# Fitting a nanobody to the strands and loops of an RQC P-site tRNA stabilizing factor

How do you grip a surface made of small side chains and exposed backbone, with charged residues along its edges? Water must be displaced from the nonpolar patches, and any polar group buried along the way needs a new partner. That is the problem at this site on the RQC P-site tRNA stabilizing factor from Clostridia.

Target: MRLDKFLKVSRIIKRRSVANELCDGGRVAVNGRTAKASYKVEVGDNIVVTIGDRVDSFEVLSTVERPGKEAAALMFKKV

Starting nanobody: EVQLVESGGGLVQAGGSLRLSCVASGINIDRNFMAWYRQPPGNERDWVATIFQTQLFYADSVKGRFTVSRDNAKNTLYLQMNSLEPEDTATYYCWDLRRQIWGQGTLVTVSS

Here is the predicted structure of the unmutated complex.
């Protein structure tokens, strides 16, 4: 699953276009390295997202394609 | 004003060691996502190492040779570089994710 899609379907980022822009702007890192929107997310990945001054960190728990709202919240754990 | 200033670069023979410093001002680097990048001559800027909270990450090419650390009391990020090779020749940059700022860089030249 692409990084921008993961951020959107997990509901970490509401809009896929915003997730894509954050990745291209260097606001998203995976396992310590900034990652492009096309990065292929894997279970166990450590994702760090920056919006403004806020920095949030997540561990990927699953990459289901079409989660409902409750399933989306279970795709990651905030660390 | 937020600023990152790298130092410690220089000329070193292959097999040698250097320690780079990145002094931060205007921000507190405690627990921050801080990284080292390097730009070899004529090439793009490449990721080297990251420290975030207590986690450490390294590019495969530097694992076992380089160590990233920080001293919160001095608000300083370090890169200890051991067993240097000519391909490690680059300008090394410090970077802070939150503020999206780079230092000016410090040149490391490794001679054979």
């Amino acid at each position: 699953m692409r990084l921008d899609k993961f951020l959107k379907v997990s509901r970490i980022i509401k809009r896929r276009s915003v997730a894509n822009e954050l990745c291209d702007g260097g606001r998203v890192a995976v396992n310590g390295r900034t990652a492009k929107a096309s990065y292929k997310v894997e279970v166990g990945d450590n994702i760090v997202v920056t919006i403004g001054d806020r920095v949030d960190s997540f561990e990927v728990l699953s990459t289901v394609e079409r989660p409902g709202k409750e399933a989306a919240a279970l795709m990651f754990k905030k660390v | 004003e937020v600023q990152l200033v790298e130092s410690g670069g220089g000329l070193v023979q292959a097999g040698g060691s250097l320690r780079l410093s990145c002094v931060a001002s205007g921000i507190n680097i405690d627990r921050n996502f801080m990284a080292w990048y390097r730009q070899p001559p004529g090439n793009e800027r490449d990721w080297v190492a990251t420290i975030f909270q207590t986690q450490l990450f390294y590019a495969d090419s530097v694992k076992g040779r380089f160590t990233v650390s920080r001293d919160n009391a001095k608000n300083t990020l370090y890169l200890q570089m051991n067993s240097l090779e000519p391909e490690d020749t680059a300008t090394y940059y410090c970077w802070d994710l939150r503020r999206q700022i780079w230092g000016q860089g410090t040149l490391v030249t490794v001679s054979s």

Numbering runs sequentially along each chain rather than following an antibody scheme, and target residues are always labelled as such. All structures and effects on binding here are computed, not measured at the bench. Each mutant carries one swap in the running best and is compared with it.

## 1. p.Phe52Leu

In CDR2, p.Phe52Leu is predicted to be strongly deleterious. The original ring lies against target Val48, Val55 and Ser57, and with leucine the model finds no reliable docking. Leucine is also hydrophobic, so greasiness alone seems insufficient on these strands.

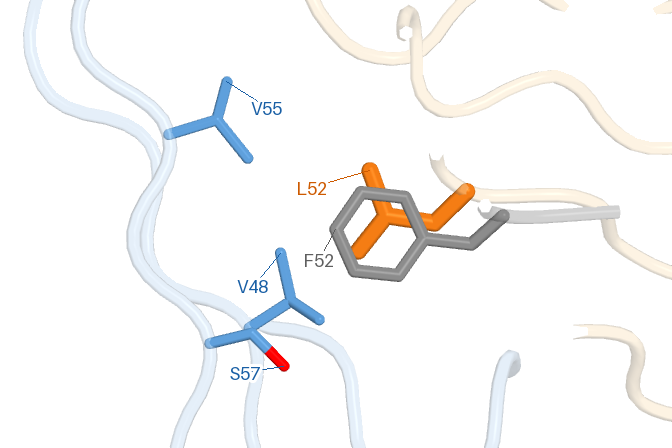
The p.Phe52Leu swap beside target Val48, Val55 and Ser57, with the old side chain gray, the new one orange and target residues blue. Here and below, any dashes link polar atoms that lie close in one sampled model; a bond that most other predictions lack is treated as absent in the text.

## 2. p.Phe52Pro

With p.Phe52Pro, predicted affinity is much lower. The complex is again too uncertain to read new contacts from. Proline lacks the ring's reach toward the two target valines and also constrains the backbone; either could contribute.

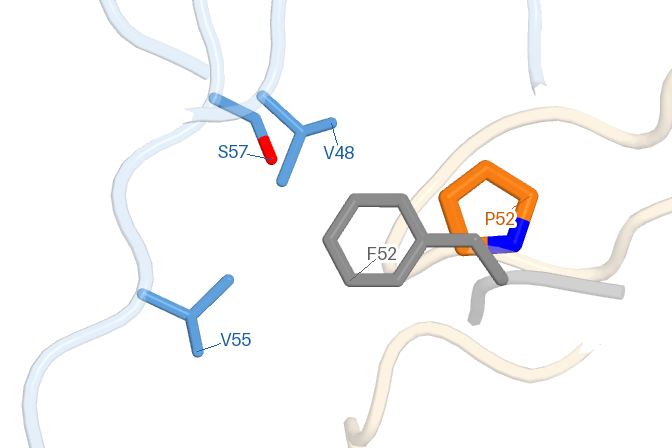
The p.Phe52Pro swap near target Val48, Val55 and Ser57.

## 3. p.Arg98Lys

The CDR3 swap p.Arg98Lys is predicted to be neutral. Arginine touches target Asp53 and Val55. Lysine keeps the first contact, loses the second and makes a backbone hydrogen bond with target Arg27. The trade appears to even out, and arginine stays.

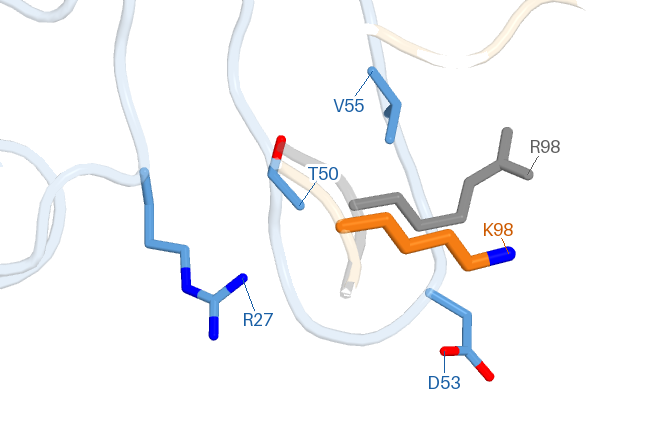
The p.Arg98Lys swap among target Arg27, Thr50, Asp53 and Val55.

## 4. p.Leu97Met

Predicted affinity is higher with p.Leu97Met, which becomes the running best. In CDR3, leucine rests on target Arg27, Val48 and Thr50, whereas methionine meets target Arg27, Val28 and Val48. Its unbranched, flexible chain probably follows this surface more easily while remaining nonpolar.

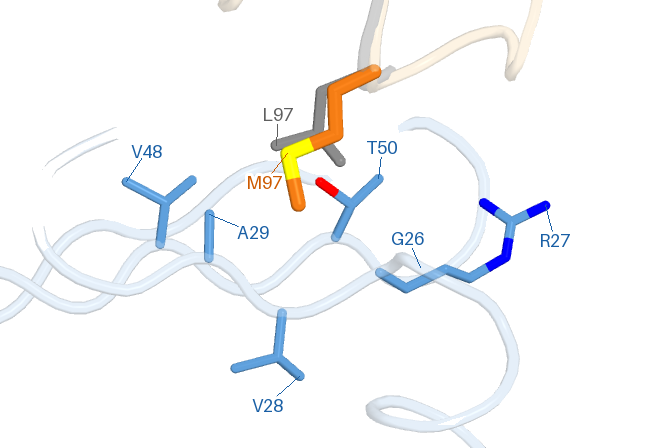
The p.Leu97Met swap with target Arg27, Val28, Val48 and Thr50.

## 5. p.Phe57Thr

Back in CDR2, p.Phe57Thr is predicted to be highly deleterious. Phenylalanine covers the target loop at Asn31 and Gly32, and the threonine mutant cannot be placed with confidence. A flat ring suits the exposed backbone around a glycine, which a short, branched side chain would probably cover poorly.

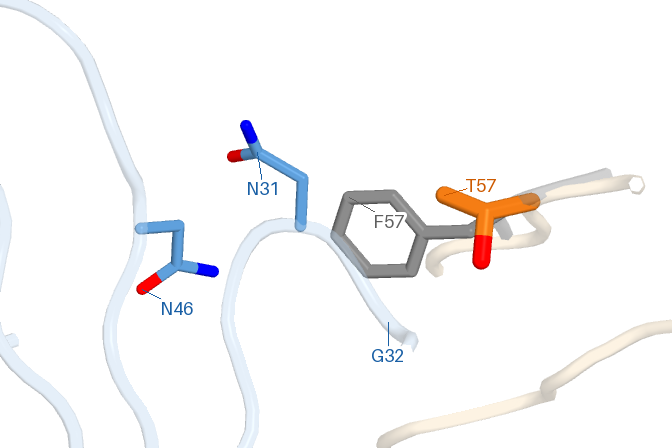
The p.Phe57Thr swap near target Asn31, Gly32 and Asn46.

## 6. p.Phe33Tyr

The swap p.Phe33Tyr gives lower predicted affinity. Both versions of this CDR1 ring contact target Ala29, Gly32 and Val48. Tyrosine adds a hydrogen bond to the backbone of target Gly32, and binder Met97 picks up target Thr50. These gains do not explain the decline, though stripping water from the hydroxyl might cost more than its bond returns.

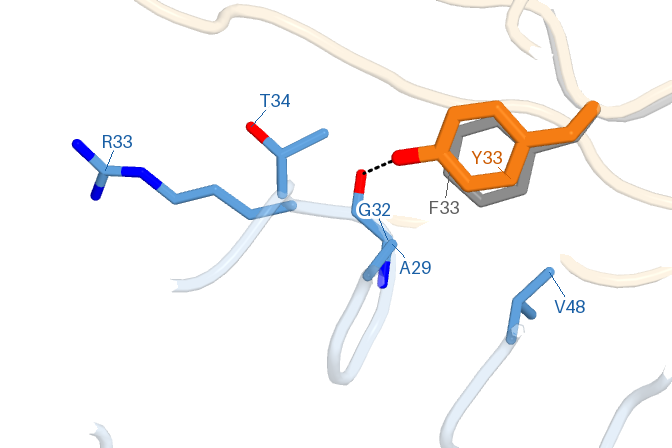
The p.Phe33Tyr swap against target Ala29, Gly32 and Val48.

## 7. p.Arg99Gln

Predicted affinity is essentially unchanged by p.Arg99Gln. Neither side chain makes lasting contact with the target from this CDR3 position, which fits the indifference to losing a charge. The running best keeps its arginine.

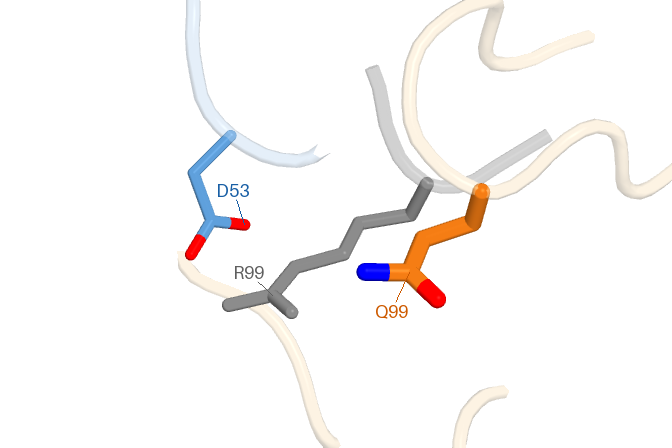
The p.Arg99Gln swap, shown with target Asp53.

## 8. p.Thr50Ser

In CDR2, p.Thr50Ser is predicted to be beneficial and is carried forward with Met97. Serine, like threonine, sits against target Gly32 and hydrogen bonds to its backbone. The gains appear elsewhere: binder Gln55 bonds to target Ser57, binder Phe57 reaches target Asn46, and binder Met97 touches target Ala29. Removing a methyl while keeping the hydroxyl may let the surrounding interface settle.

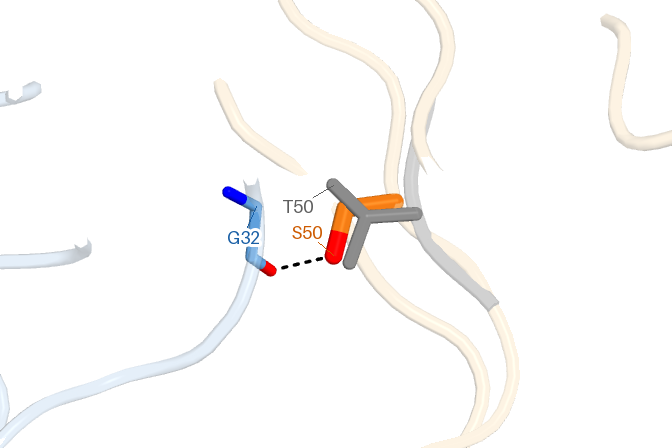
The p.Thr50Ser swap beside target Gly32.

## 9. p.Arg98Gln

The p.Arg98Gln mutant has higher predicted affinity and takes over as the running best. By now, arginine only grazes target Arg27 and Asp53. Glutamine makes a backbone hydrogen bond with target Arg27, bonds to the backbone of target Asp53, and lies against target Thr50 and Val55. A shorter, neutral amide seems to fit here better than a long cation, despite the nearby acid.

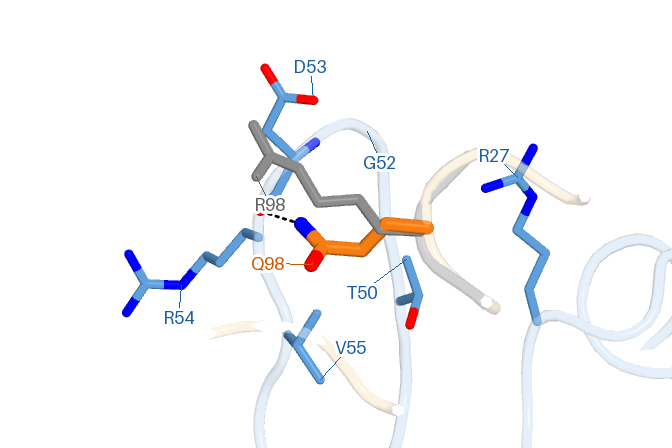
The p.Arg98Gln swap among target Arg27, Thr50, Asp53 and Val55.

## 10. p.Phe33Pro

A large drop in predicted affinity follows p.Phe33Pro. Proline touches target Val48 and Val55 but abandons target Ala29 and Gly32. Binder Phe52 shifts onto target Ala29, Gly32 and Val48, leaving target Val55 and Ser57, and binder Gln55 loses its hydrogen bond. One ring apparently fills in for the other at the expense of its own patch.

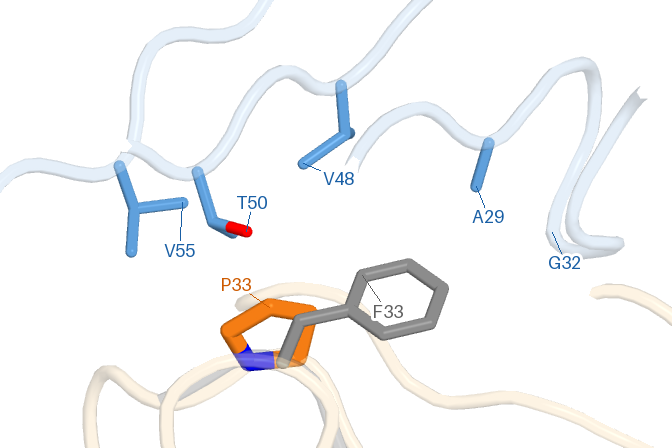
The p.Phe33Pro swap with target Ala29, Gly32, Val48 and Val55.

## 11. p.Gln100Glu

In CDR3, p.Gln100Glu is predicted to be deleterious. Both side chains lie along target Arg27, and glutamate forms a salt bridge with it, but glutamine's hydrogen bond to the backbone of target Gly26 disappears. A carboxylate cannot donate to a backbone carbonyl as an amide can, and the ion pair seemingly fails to compensate.

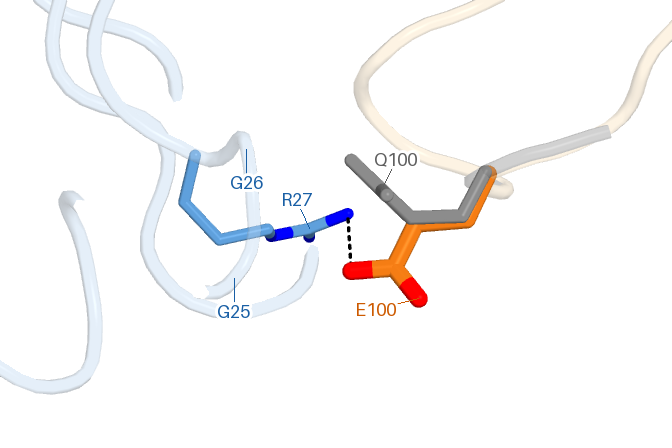
The p.Gln100Glu swap near target Gly25, Gly26 and Arg27.

## 12. p.Ser50Gly

Predicted affinity is far lower for p.Ser50Gly. Serine touches target Gly32 and bonds to its backbone, while glycine keeps no persistent contact. The earlier benefit of shrinking this residue thus seems to depend on retaining the hydroxyl, although glycine's extra flexibility could also matter.

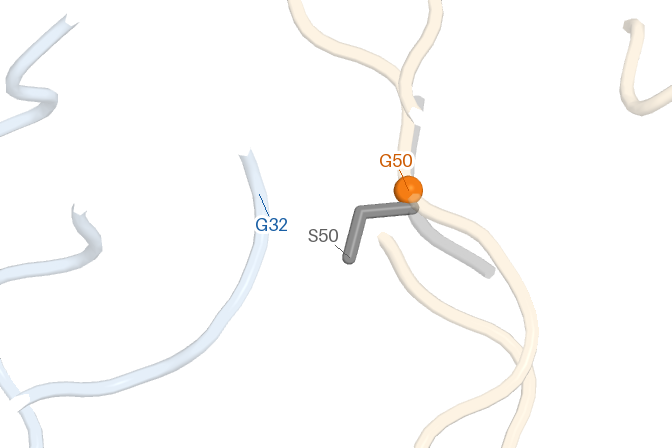
The p.Ser50Gly swap next to target Gly32.

## 13. p.Phe52Ser

The swap p.Phe52Ser is predicted to be deleterious. The ring's contacts with target Val55 and Ser57 vanish with nothing steady in their place, and binder Gln55 switches its hydrogen bond from target Ser57 to target Asn46. All three replacements suggest that the ring matters. The contacts do not establish why serine costs less than leucine or proline, which were tried in an earlier background.

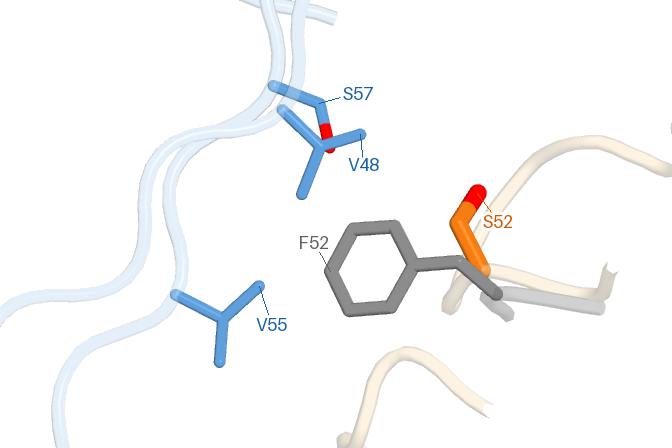
The p.Phe52Ser swap facing target Val48, Val55 and Ser57.

## 14. p.Phe57Val

With p.Phe57Val, predicted affinity falls sharply. Valine still touches target Asn31 and Gly32 but falls short of target Asn46. Binder Phe52 gains target Val48, while binder Gln55 loses its bond to target Ser57. Since polar threonine and nonpolar valine both fare badly, the ring's breadth is probably what counts.

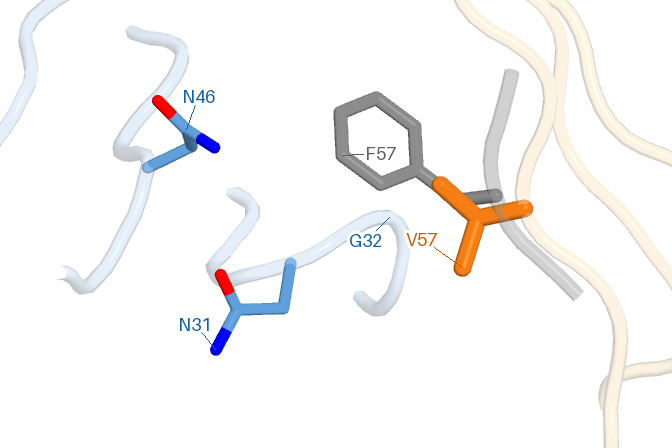
The p.Phe57Val swap over target Asn31, Gly32 and Asn46.

## 15. p.Gln98Lys

Predicted affinity is lower with p.Gln98Lys. Lysine retains the backbone hydrogen bond with target Arg27 and still touches target Asp53, but gives up the bond to that aspartate's backbone and the contacts with target Thr50 and Val55. Binder Phe52 gains target Val48. The ordering is consistent: lysine roughly matches arginine, and glutamine outperforms both, probably through those extra interactions.

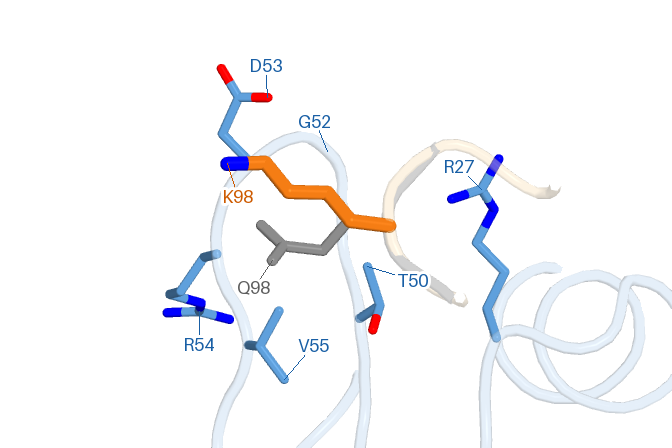
The p.Gln98Lys swap among target Arg27, Thr50, Asp53 and Val55.

## 16. p.Met97Asn

The p.Met97Asn swap is predicted to be strongly deleterious. Methionine now spans target Arg27, Ala29 and Thr50. Asparagine instead makes a backbone hydrogen bond with target Arg27 and a hydrogen bond to target Thr50. Binder Gln98 loses contact with that threonine, while binder Phe52 gains target Val48. Polar bonds appear to be a poor substitute for the nonpolar cover that leucine and methionine supply.

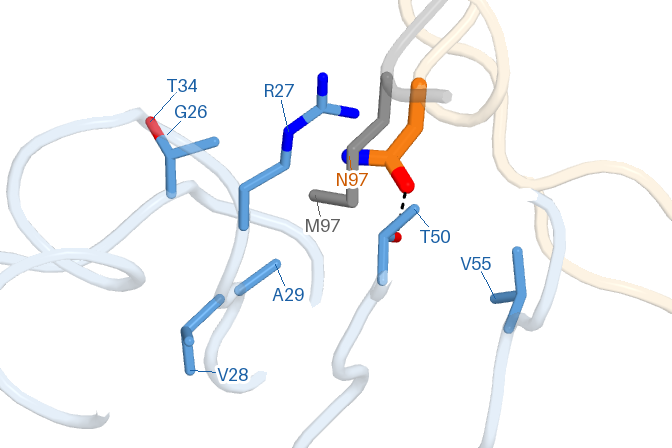
The p.Met97Asn swap with target Arg27, Ala29 and Thr50.

## 17. p.Ser50Arg

For p.Ser50Arg, predicted affinity is much lower. Serine's close fit against target Gly32 gives way to a complex with no trustworthy arrangement. Where even threonine does less well than serine, a long, charged side chain probably has no room.

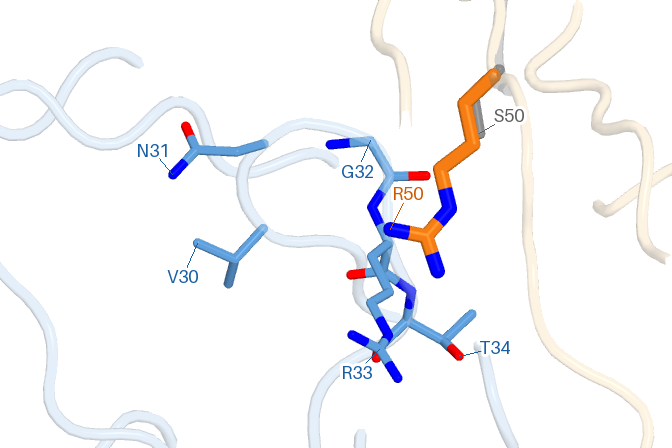
The p.Ser50Arg mutant laid onto the earlier design's pose, near target Asn31, Gly32 and Arg33.

## 18. p.Phe33Ile

In CDR1, p.Phe33Ile is predicted to be very deleterious. Isoleucine keeps target Val48 but loses target Ala29 and Gly32. Binder Phe52 gains target Val48 and binder Gln98 bonds to the backbone of target Gly52, while binder Gln55 loses its bond to target Ser57. Tyrosine preserves the ring's footprint and costs less than proline or isoleucine, suggesting that a flat face matters here.

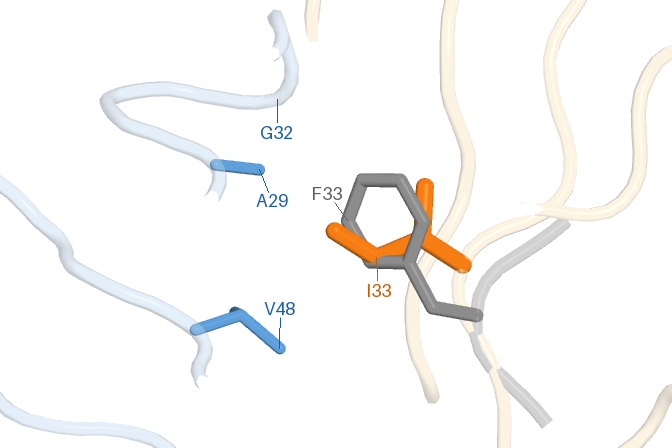
The p.Phe33Ile swap against target Ala29, Gly32 and Val48.

## What this target wants from a binder

The best design overall is p.Thr50Ser/p.Leu97Met/p.Arg98Gln. Its predicted affinity is much higher than that of the starting nanobody, and its interface is modelled with moderate confidence.

Final nanobody: EVQLVESGGGLVQAGGSLRLSCVASGINIDRNFMAWYRQPPGNERDWVASIFQTQLFYADSVKGRFTVSRDNAKNTLYLQMNSLEPEDTATYYCWDMQRQIWGQGTLVTVSS

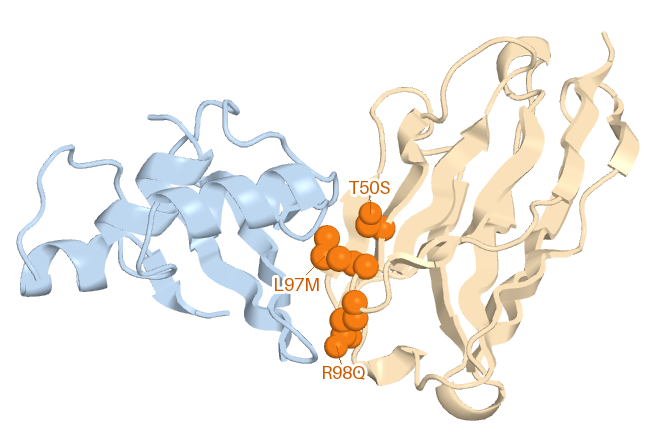
The whole final complex, with the target pale blue, the binder pale orange and side chains that differ from the start as orange spheres.

The predictions favor three phenylalanines on the binder: Phe33 over target Ala29, Gly32 and Val48, Phe52 on target Val55 and Ser57, and Phe57 across target Asn31, Gly32 and Asn46. Binder position 50 does best with a small hydroxyl side chain, serine, bonded to the backbone of target Gly32. Framework Trp47 bonds to that same glycine, Gln55 bonds to target Ser57 and Trp95 touches target Thr34, though none of these three binder residues was varied.

In CDR3, the predictions favor flexible, nonpolar methionine at 97 and neutral glutamines at 98 and 100, which reach the backbone of target Asp53 and Gly26 respectively. Position 99 tolerates either arginine or glutamine.

They argue against shrinking the rings, adding a hydroxyl to binder Phe33, putting glycine or arginine at binder position 50, or placing asparagine at 97. They also discourage choosing a charge at binder position 98 or 100 simply because its opposite lies nearby. On this surface, an added hydrogen bond or salt bridge does not by itself raise predicted affinity.